A nanobody against a CHAP domain-containing protein

A glutamate sits in a loop of our target, with a valine right beside it. The target is a CHAP domain-containing protein from Denitrobaculum tricleocarpae, and our binder is a nanobody of 115 residues. Every structure and binding effect here is predicted by computation, and none is measured.

Here is the target: MKPAIHTGKRSLQCVPYAREVSSIGIRGDAWTWWRSAKGRYARGHTPEVGAVLVLSKTKRLRYGHLAVVAEVLNDREVLVHQANWLNRGRIHRYTPVVDVSPNNDWSSVRVWYTPGQKYGKRAYKVSGFIYPDTLEAKR

Here is the starting nanobody: EVQLVESGGGLVQTGDSLRLSCAASGSTFNIHYAAWFRQAPGKQRELVARVLGKNFKDYADFAKVRFTISRDTAKQTVYLQMSSLRPEDTAVYYCAVYRRRRFYWGQGTQVTVSS

The predicted pose of the binder on its target:
């Protein structure tokens, strides 16, 4: 499937969009979702369909970023649904994301840059994946 | 483990409607991803429709106008409402559910659309 900008009615931030699409009801800045999920949702470092990919807060990514895994293509590539990735709040469906970590541990990724029709050059630090199964049902 | 049972297929005429059902059984769980695929003789299995998370739905181009995917989470059931059926919709329709890094598939239900 090709990445596509979904022509929505309005701008969306990555957090409200991730919450709207996913089954994960965390609030707050994107980078905080990793810690906020502890004890509420299963977390891990392997992509799964429906999981929220959390990009860490860094100097260049002040609030982190969230994207929802739509497909797992292989051990290093997924497609995600996201909003506000370098596109002023536009929805970007089926965006490729590639794991560029040396050990294939999904700690560092590059994100597809649609204007250039290739992966962007910058690697982004990953906190991990939040899975949609809640731990509250097991309490 | 998850078991899926599709139903609702059959022989119909061009222009008819059908509603396919896919009942999931096994341990109690929430269906966060479900999809319908179809496979015609000699062709690769292709996506028809999917649901993801809370409210995301997506359709293949051929299905966007004529088919609607839905689910009833309380019954662990996924539906595909098909309308304005055409002979090229003839295929085995498969339900798929994703859970804990695995896809589970039903055995399929045949839909045959005569002219």
């Amino acid at each position: 499937m090709k990445p596509a900008i979904h022509t929505g009615k309005r701008s969306l931030q990555c957090v409200p969009y991730a919450r709207e699409v996913s089954s994960i009801g965390i609030r707050g800045d994107a980078w905080t979702w990793w810690r906020s999920a502890k004890g509420r949702y299963a977390r891990g470092h392997t992509p799964e369909v429906g999981a929220v990919l959390v990009l860490s807060k860094t100097k260049r990514l002040r609030y982190g970023h969230l994207a929802v895994v739509a497909e797992v293509l292989n051990d290093r590539e997924v497609l995600v649904h996201q909003a506000n990735w370098l596109n002023r709040g536009r929805i970007h469906r089926y965006t490729p994301v590639v794991d560029v970590s040396p050990n294939n541990d999904w700690s560092s990724v590059r994100v597809w840059y649609t204007p250039g029709q290739k992966y962007g050059k910058r690697a982004y630090k990953v906190s991990g994946f939040i899975y949609p199964d809640t731990l509250e049902a097991k309490r | 483990e998850v078991q899926l049972v599709e139903s609702g297929g059959g022989l119909v005429q061009t222009g008819d409607s059908l509603r396919l059902s896919c009942a999931a059984s096994g341990s109690t769980f929430n269906i966060h991803y479900a999809a319908w695929f179809r496979q015609a003789p000699g062709k690769q299995r292709e996506l028809v429709a999917r649901v993801l998370g809370k409210n995301f739905k997506d359709y293949a181009d051929f299905a966007k106008v004529r088919f609607t995917i839905s689910r009833d989470t309380a019954k662990q059931t996924v539906y595909l409402q098909m309308s304005s059926l055409r002979p090229e919709d003839t295929a085995v329709y498969y339900c798929a559910v994703y859970r804990r890094r695995r896809f589970y598939w039903g055995q399929g239900t045949q839909v045959t659309v005569s002219s």

Numbering runs sequentially along each chain, without an antibody scheme. In the starting model, the binder's CDR3 meets that glutamate, Glu48, and its neighbor Val49. CDR2 lies across the target's helical Val21 and strand residues Ala70, His81, Arg93 and Tyr94, while CDR1 reaches Ser23, Val49, Pro132 and Asp133. Each trial makes one mutation in the best design so far, which we call the parent.

We begin with Tyr98Arg in CDR3, where the tyrosine rests against the target's Glu48 and Val49. For predicted binding, the mutation is strongly detrimental. The variant cannot be placed reliably on the target. Arginine might seem a natural partner for glutamate, but it probably cannot replace the ring's broad surface.

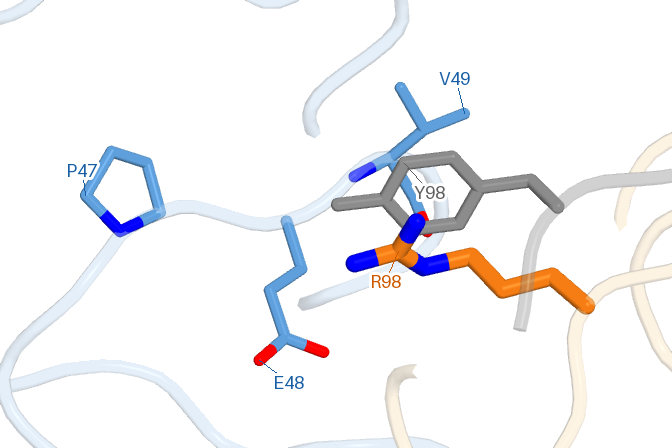
Tyr98Arg beside the target's Pro47, Glu48 and Val49, with the old side chain gray, the new one orange and target residues blue. Here and below, any dashes link polar atoms that lie close in one sampled model; the text goes by what most predictions agree on, which may be fewer bonds.

Next comes Arg101Pro, also in CDR3, replacing an arginine that lies against the target's Glu48 and forms a salt bridge with it. The variant is predicted to bind better, and it becomes the parent. Proline only grazes Glu48, but the binder's Arg100 takes over the salt bridge and Tyr98 gains a hydrogen bond to that glutamate. The binder's His32 loses its hydrogen bond to the target's Asp133. Proline restricts the backbone, so it may hold the loop in a shape that serves its neighbors.

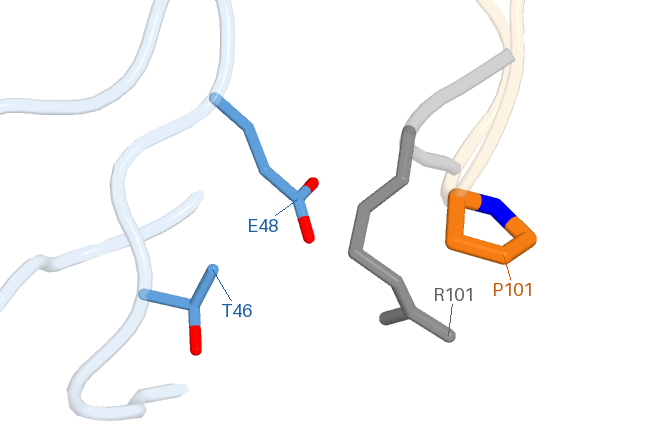
Arg101Pro near the target's Thr46 and Glu48.

In CDR2, Gly53 just brushes the target's Val21, Ser22 and Ser23. Swap in Gly53Gln and we get a much weaker predicted binder, with no dependable placement. There may be little room for a side chain, or the loop may need glycine's backbone freedom.

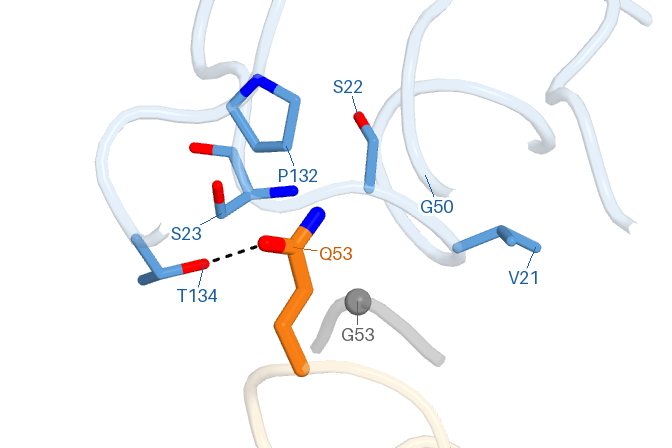
Gly53Gln near the target's Val21, Ser22, Ser23 and Pro132.

Now consider Arg100Trp. The parent's arginine touches the target's Tyr131 and Asp133 as well as pairing with Glu48. Bearing tryptophan, the binder is expected to bind far less strongly. Its position on the target becomes uncertain, plausibly because a neutral ring cannot complement this acidic patch.

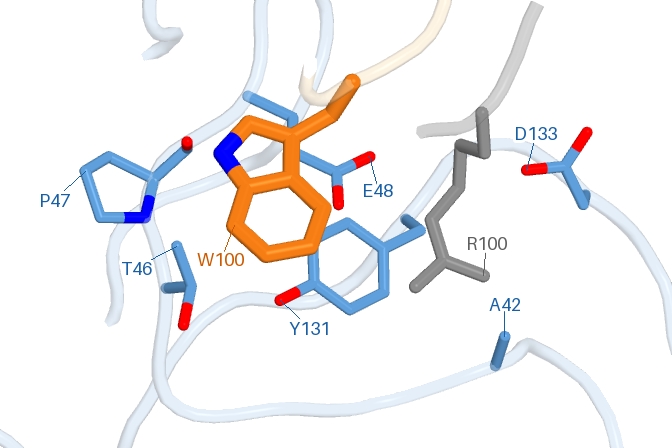
Arg100Trp, laid onto the parent's pose, with the target's Glu48, Tyr131 and Asp133.

Tyr98Val replaces the tyrosine that now hydrogen bonds to the target's Glu48 while resting on Val49. As far as modelled binding goes, this is very harmful. Valine keeps no consistent contact with the target, and a new salt bridge from the binder's Arg100 to Asp133 does not compensate. Valine is hydrophobic, but apparently too short.

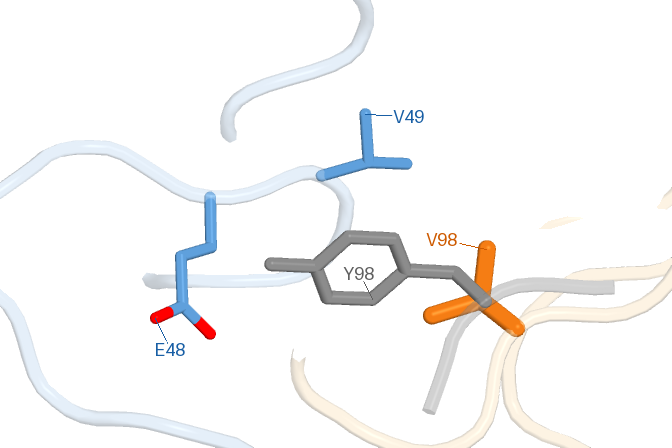
Tyr98Val beside the target's Glu48 and Val49.

Leu52Phe changes a CDR2 leucine that sits against the target's Ala70. This variant is predicted to bind about as well, so we keep the parent. The ring touches the target's Val21 and His81 along with Ala70. The binder also gains hydrogen bonds from Tyr33 to the Ala70 backbone and from Asp58 to His81. The spot seems to tolerate a larger hydrophobic group, though the added contacts bring no clear gain.

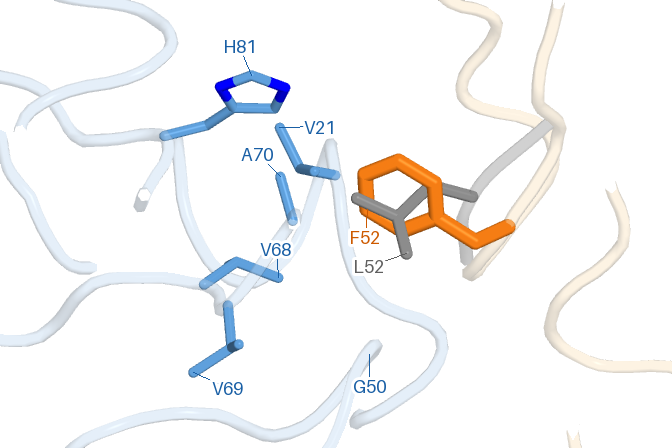
Leu52Phe among the target's Val21, Val68, Ala70 and His81.

Arg100Gly removes the side chain that meets the target's Glu48, Tyr131 and Asp133. With glycine swapped in, the design ends up a weaker binder in the prediction. Glycine hardly reaches Glu48, the binder's Tyr98 loses its hydrogen bond there, and its Phe103 leaves the target's Val49. The arginine may therefore help organize CDR3 besides supplying charge.

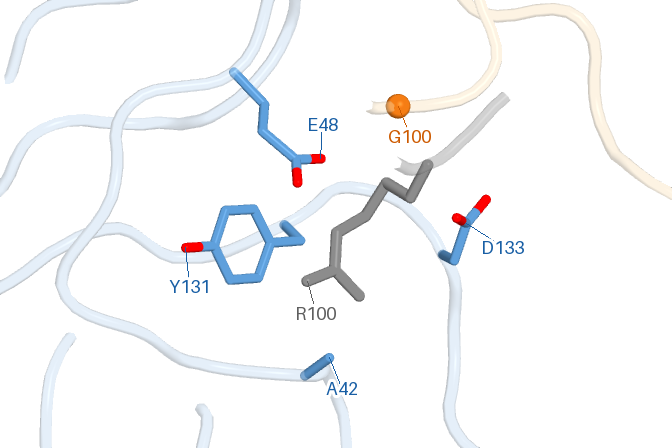
Arg100Gly with the target's Glu48, Tyr131 and Asp133.

Tyr98Ala trims the tyrosine on the target's Glu48 and Val49 to a methyl group. Carrying it, the binder is computed to bind much less strongly, and no trustworthy arrangement emerges. As with arginine and valine, the likely cost is losing a ring that covers the surface while positioning a hydroxyl.

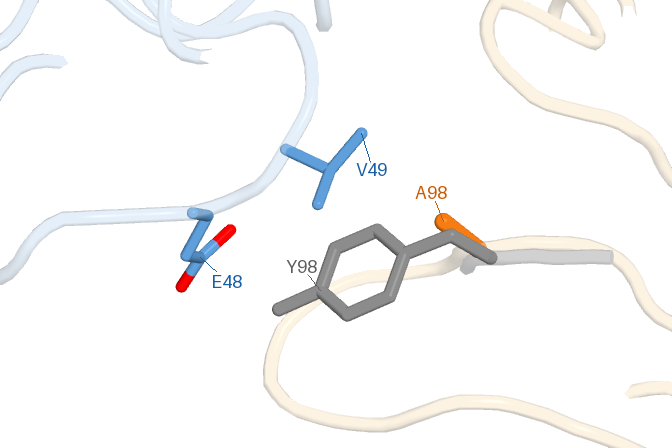
Tyr98Ala beside the target's Glu48 and Val49.

Arg100Phe puts a benzene ring where arginine pairs with the target's Glu48, next to Tyr131 and Asp133. For predicted binding, it is severely detrimental, and the docking is again uncertain. Both aromatics fare worse than glycine, which suggests that rigid bulk adds a penalty beyond the lost charge.

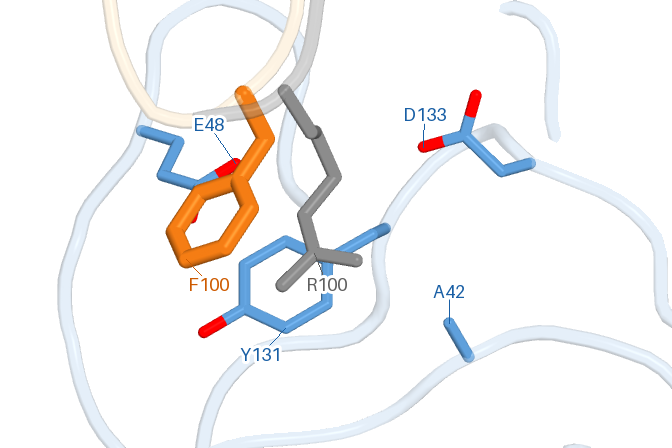
Arg100Phe, laid onto the parent's pose, with the target's Glu48, Tyr131 and Asp133.

We turn to Arg50Ser in CDR2, where the arginine forms a salt bridge with the target's Glu71. The variant binds better in the model and becomes the parent. Serine makes no lasting target contact, while the binder's Lys54 gains a hydrogen bond to the backbone of the target's Arg19. These contacts do not fully explain the gain. Perhaps burying or accommodating the arginine costs more than its salt bridge returns.

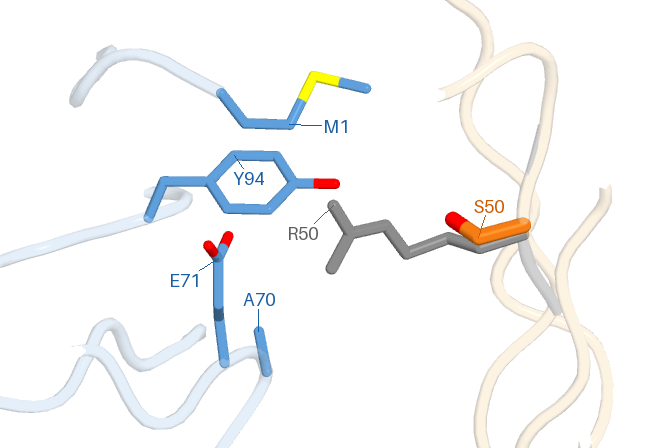
Arg50Ser near the target's Met1, Ala70, Glu71 and Tyr94.

Leu52Ala shortens the leucine resting on the target's Ala70. Make this swap and the predicted binder is far weaker, without a reliable position on the target. Since phenylalanine is tolerated, the position probably needs enough hydrophobic volume to fill the space.

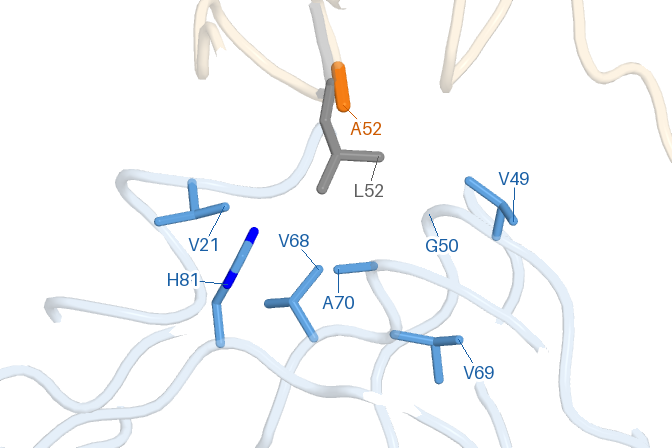
Leu52Ala, laid onto the parent's pose, among the target's Val21, Val68, Ala70 and His81.

Ser50Tyr replaces the serine, which has no regular partner on the target. Bearing tyrosine, the binder is expected to bind more strongly, and this becomes the parent. The tyrosine lies against the target's Tyr94 and hydrogen bonds to both it and His81. The binder's Leu52 now reaches Val21, and its Lys54 trades the Arg19 bond for a backbone-to-backbone hydrogen bond with the target's Ser22. An uncharged ring with a polar tip seems to suit this aromatic, polar patch.

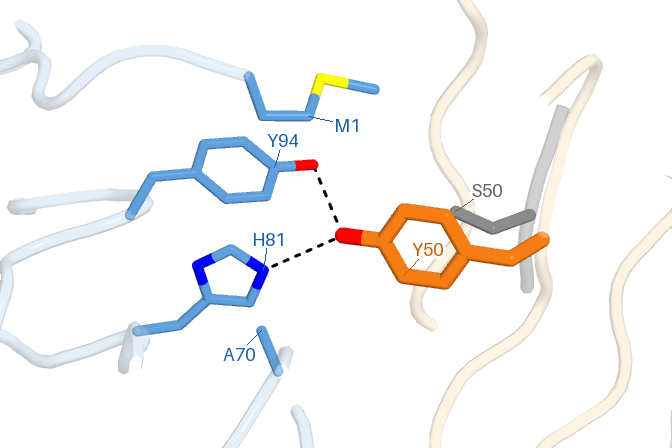
Ser50Tyr with the target's Met1, Ala70, His81 and Tyr94.

Gly53Ile adds a branched side chain where glycine skims the target's Val21, Ser22 and Ser23. Where computed binding is concerned, it is highly detrimental, leaving the placement in doubt. Polar and hydrophobic replacements fare alike, which points to space or backbone shape as the constraint.

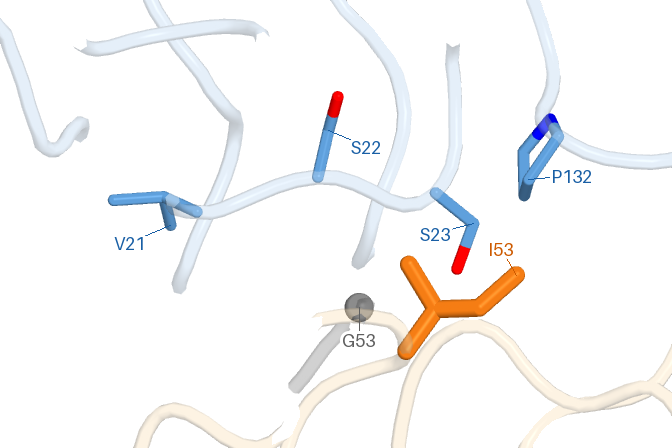
Gly53Ile, laid onto the parent's pose, near the target's Val21, Ser22, Ser23 and Pro132.

Asp58Phe changes the CDR2 aspartate that forms a salt bridge with the target's Arg93 and a hydrogen bond with Tyr94. The variant is predicted to bind far worse. Phenylalanine leans on Tyr94 but makes neither bond, and the binder's Lys54 loses its backbone bonds to the target's Val21 and Ser22. The charge pair may help seat the whole loop.

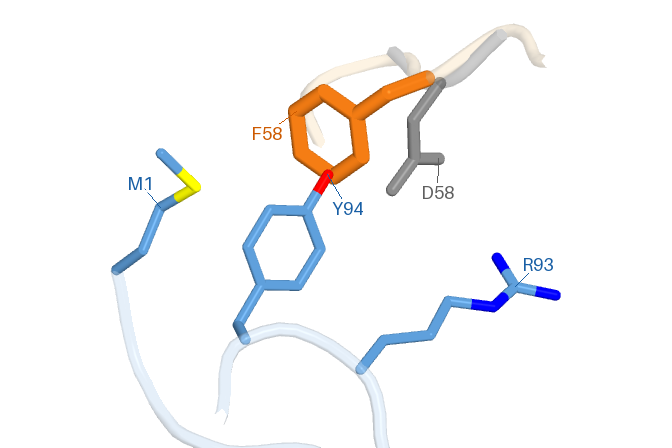
Asp58Phe with the target's Met1, Arg93 and Tyr94.

Asp58Met offers a flexible chain in place of the same bonds to the target's Arg93 and Tyr94. Swap it in and the expected result is a much weaker binder. Methionine touches both residues, but the binder's His32 leaves the target's Ser23, and Tyr50 no longer lies against Tyr94. New contacts from the binder's Phe29 to Ala137, and from its Asn30 and Arg100 to Asp133, do not make up for this. Nonpolar contact appears to be a poor substitute for the carboxylate.

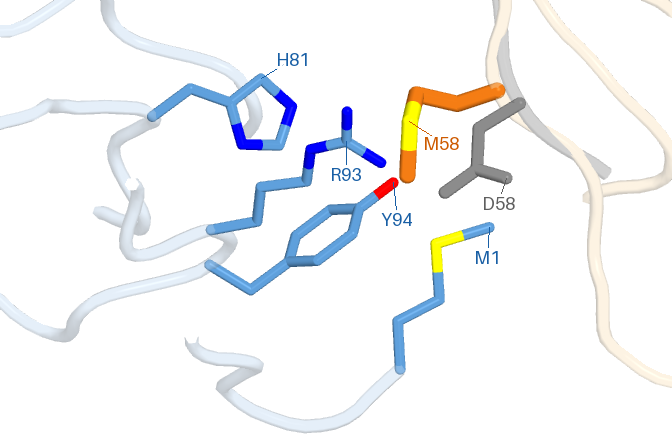
Asp58Met with the target's Met1, His81, Arg93 and Tyr94.

The best design overall carries Arg101Pro and Arg50Tyr, the latter reached by way of serine. It is predicted to bind far better than the start, with a confidently modelled interface.

Here is its sequence: EVQLVESGGGLVQTGDSLRLSCAASGSTFNIHYAAWFRQAPGKQRELVAYVLGKNFKDYADFAKVRFTISRDTAKQTVYLQMSSLRPEDTAVYYCAVYRRPRFYWGQGTQVTVSS

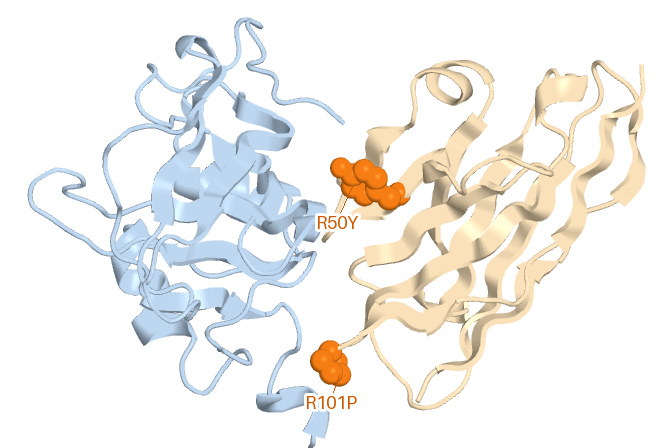
The final complex, with the target pale blue, the binder pale orange and side chains that differ from the start as orange spheres.

So what does this target want? Around its Glu48 and Val49, the predictions favor a binder with Tyr98 for its ring and hydroxyl, Arg100 for its charge, and Pro101, probably for loop shape. Along its strands, they favor Tyr50 against His81 and Tyr94, a sizeable hydrophobic residue at binder position 52 over Ala70, and Asp58 facing Arg93. The binder's His32, Tyr33, Lys54, Phe56 and Phe103 complete the interface, though none is tested here.

In the binder, the predictions argue against replacing Tyr98 or Gly53, shrinking Leu52, putting aromatics or glycine at position 100, and making position 58 hydrophobic. They also favor judging each salt bridge in context: those from Asp58 and Arg100 seem worth keeping, while the design improves on giving up those from Arg50 and Arg101.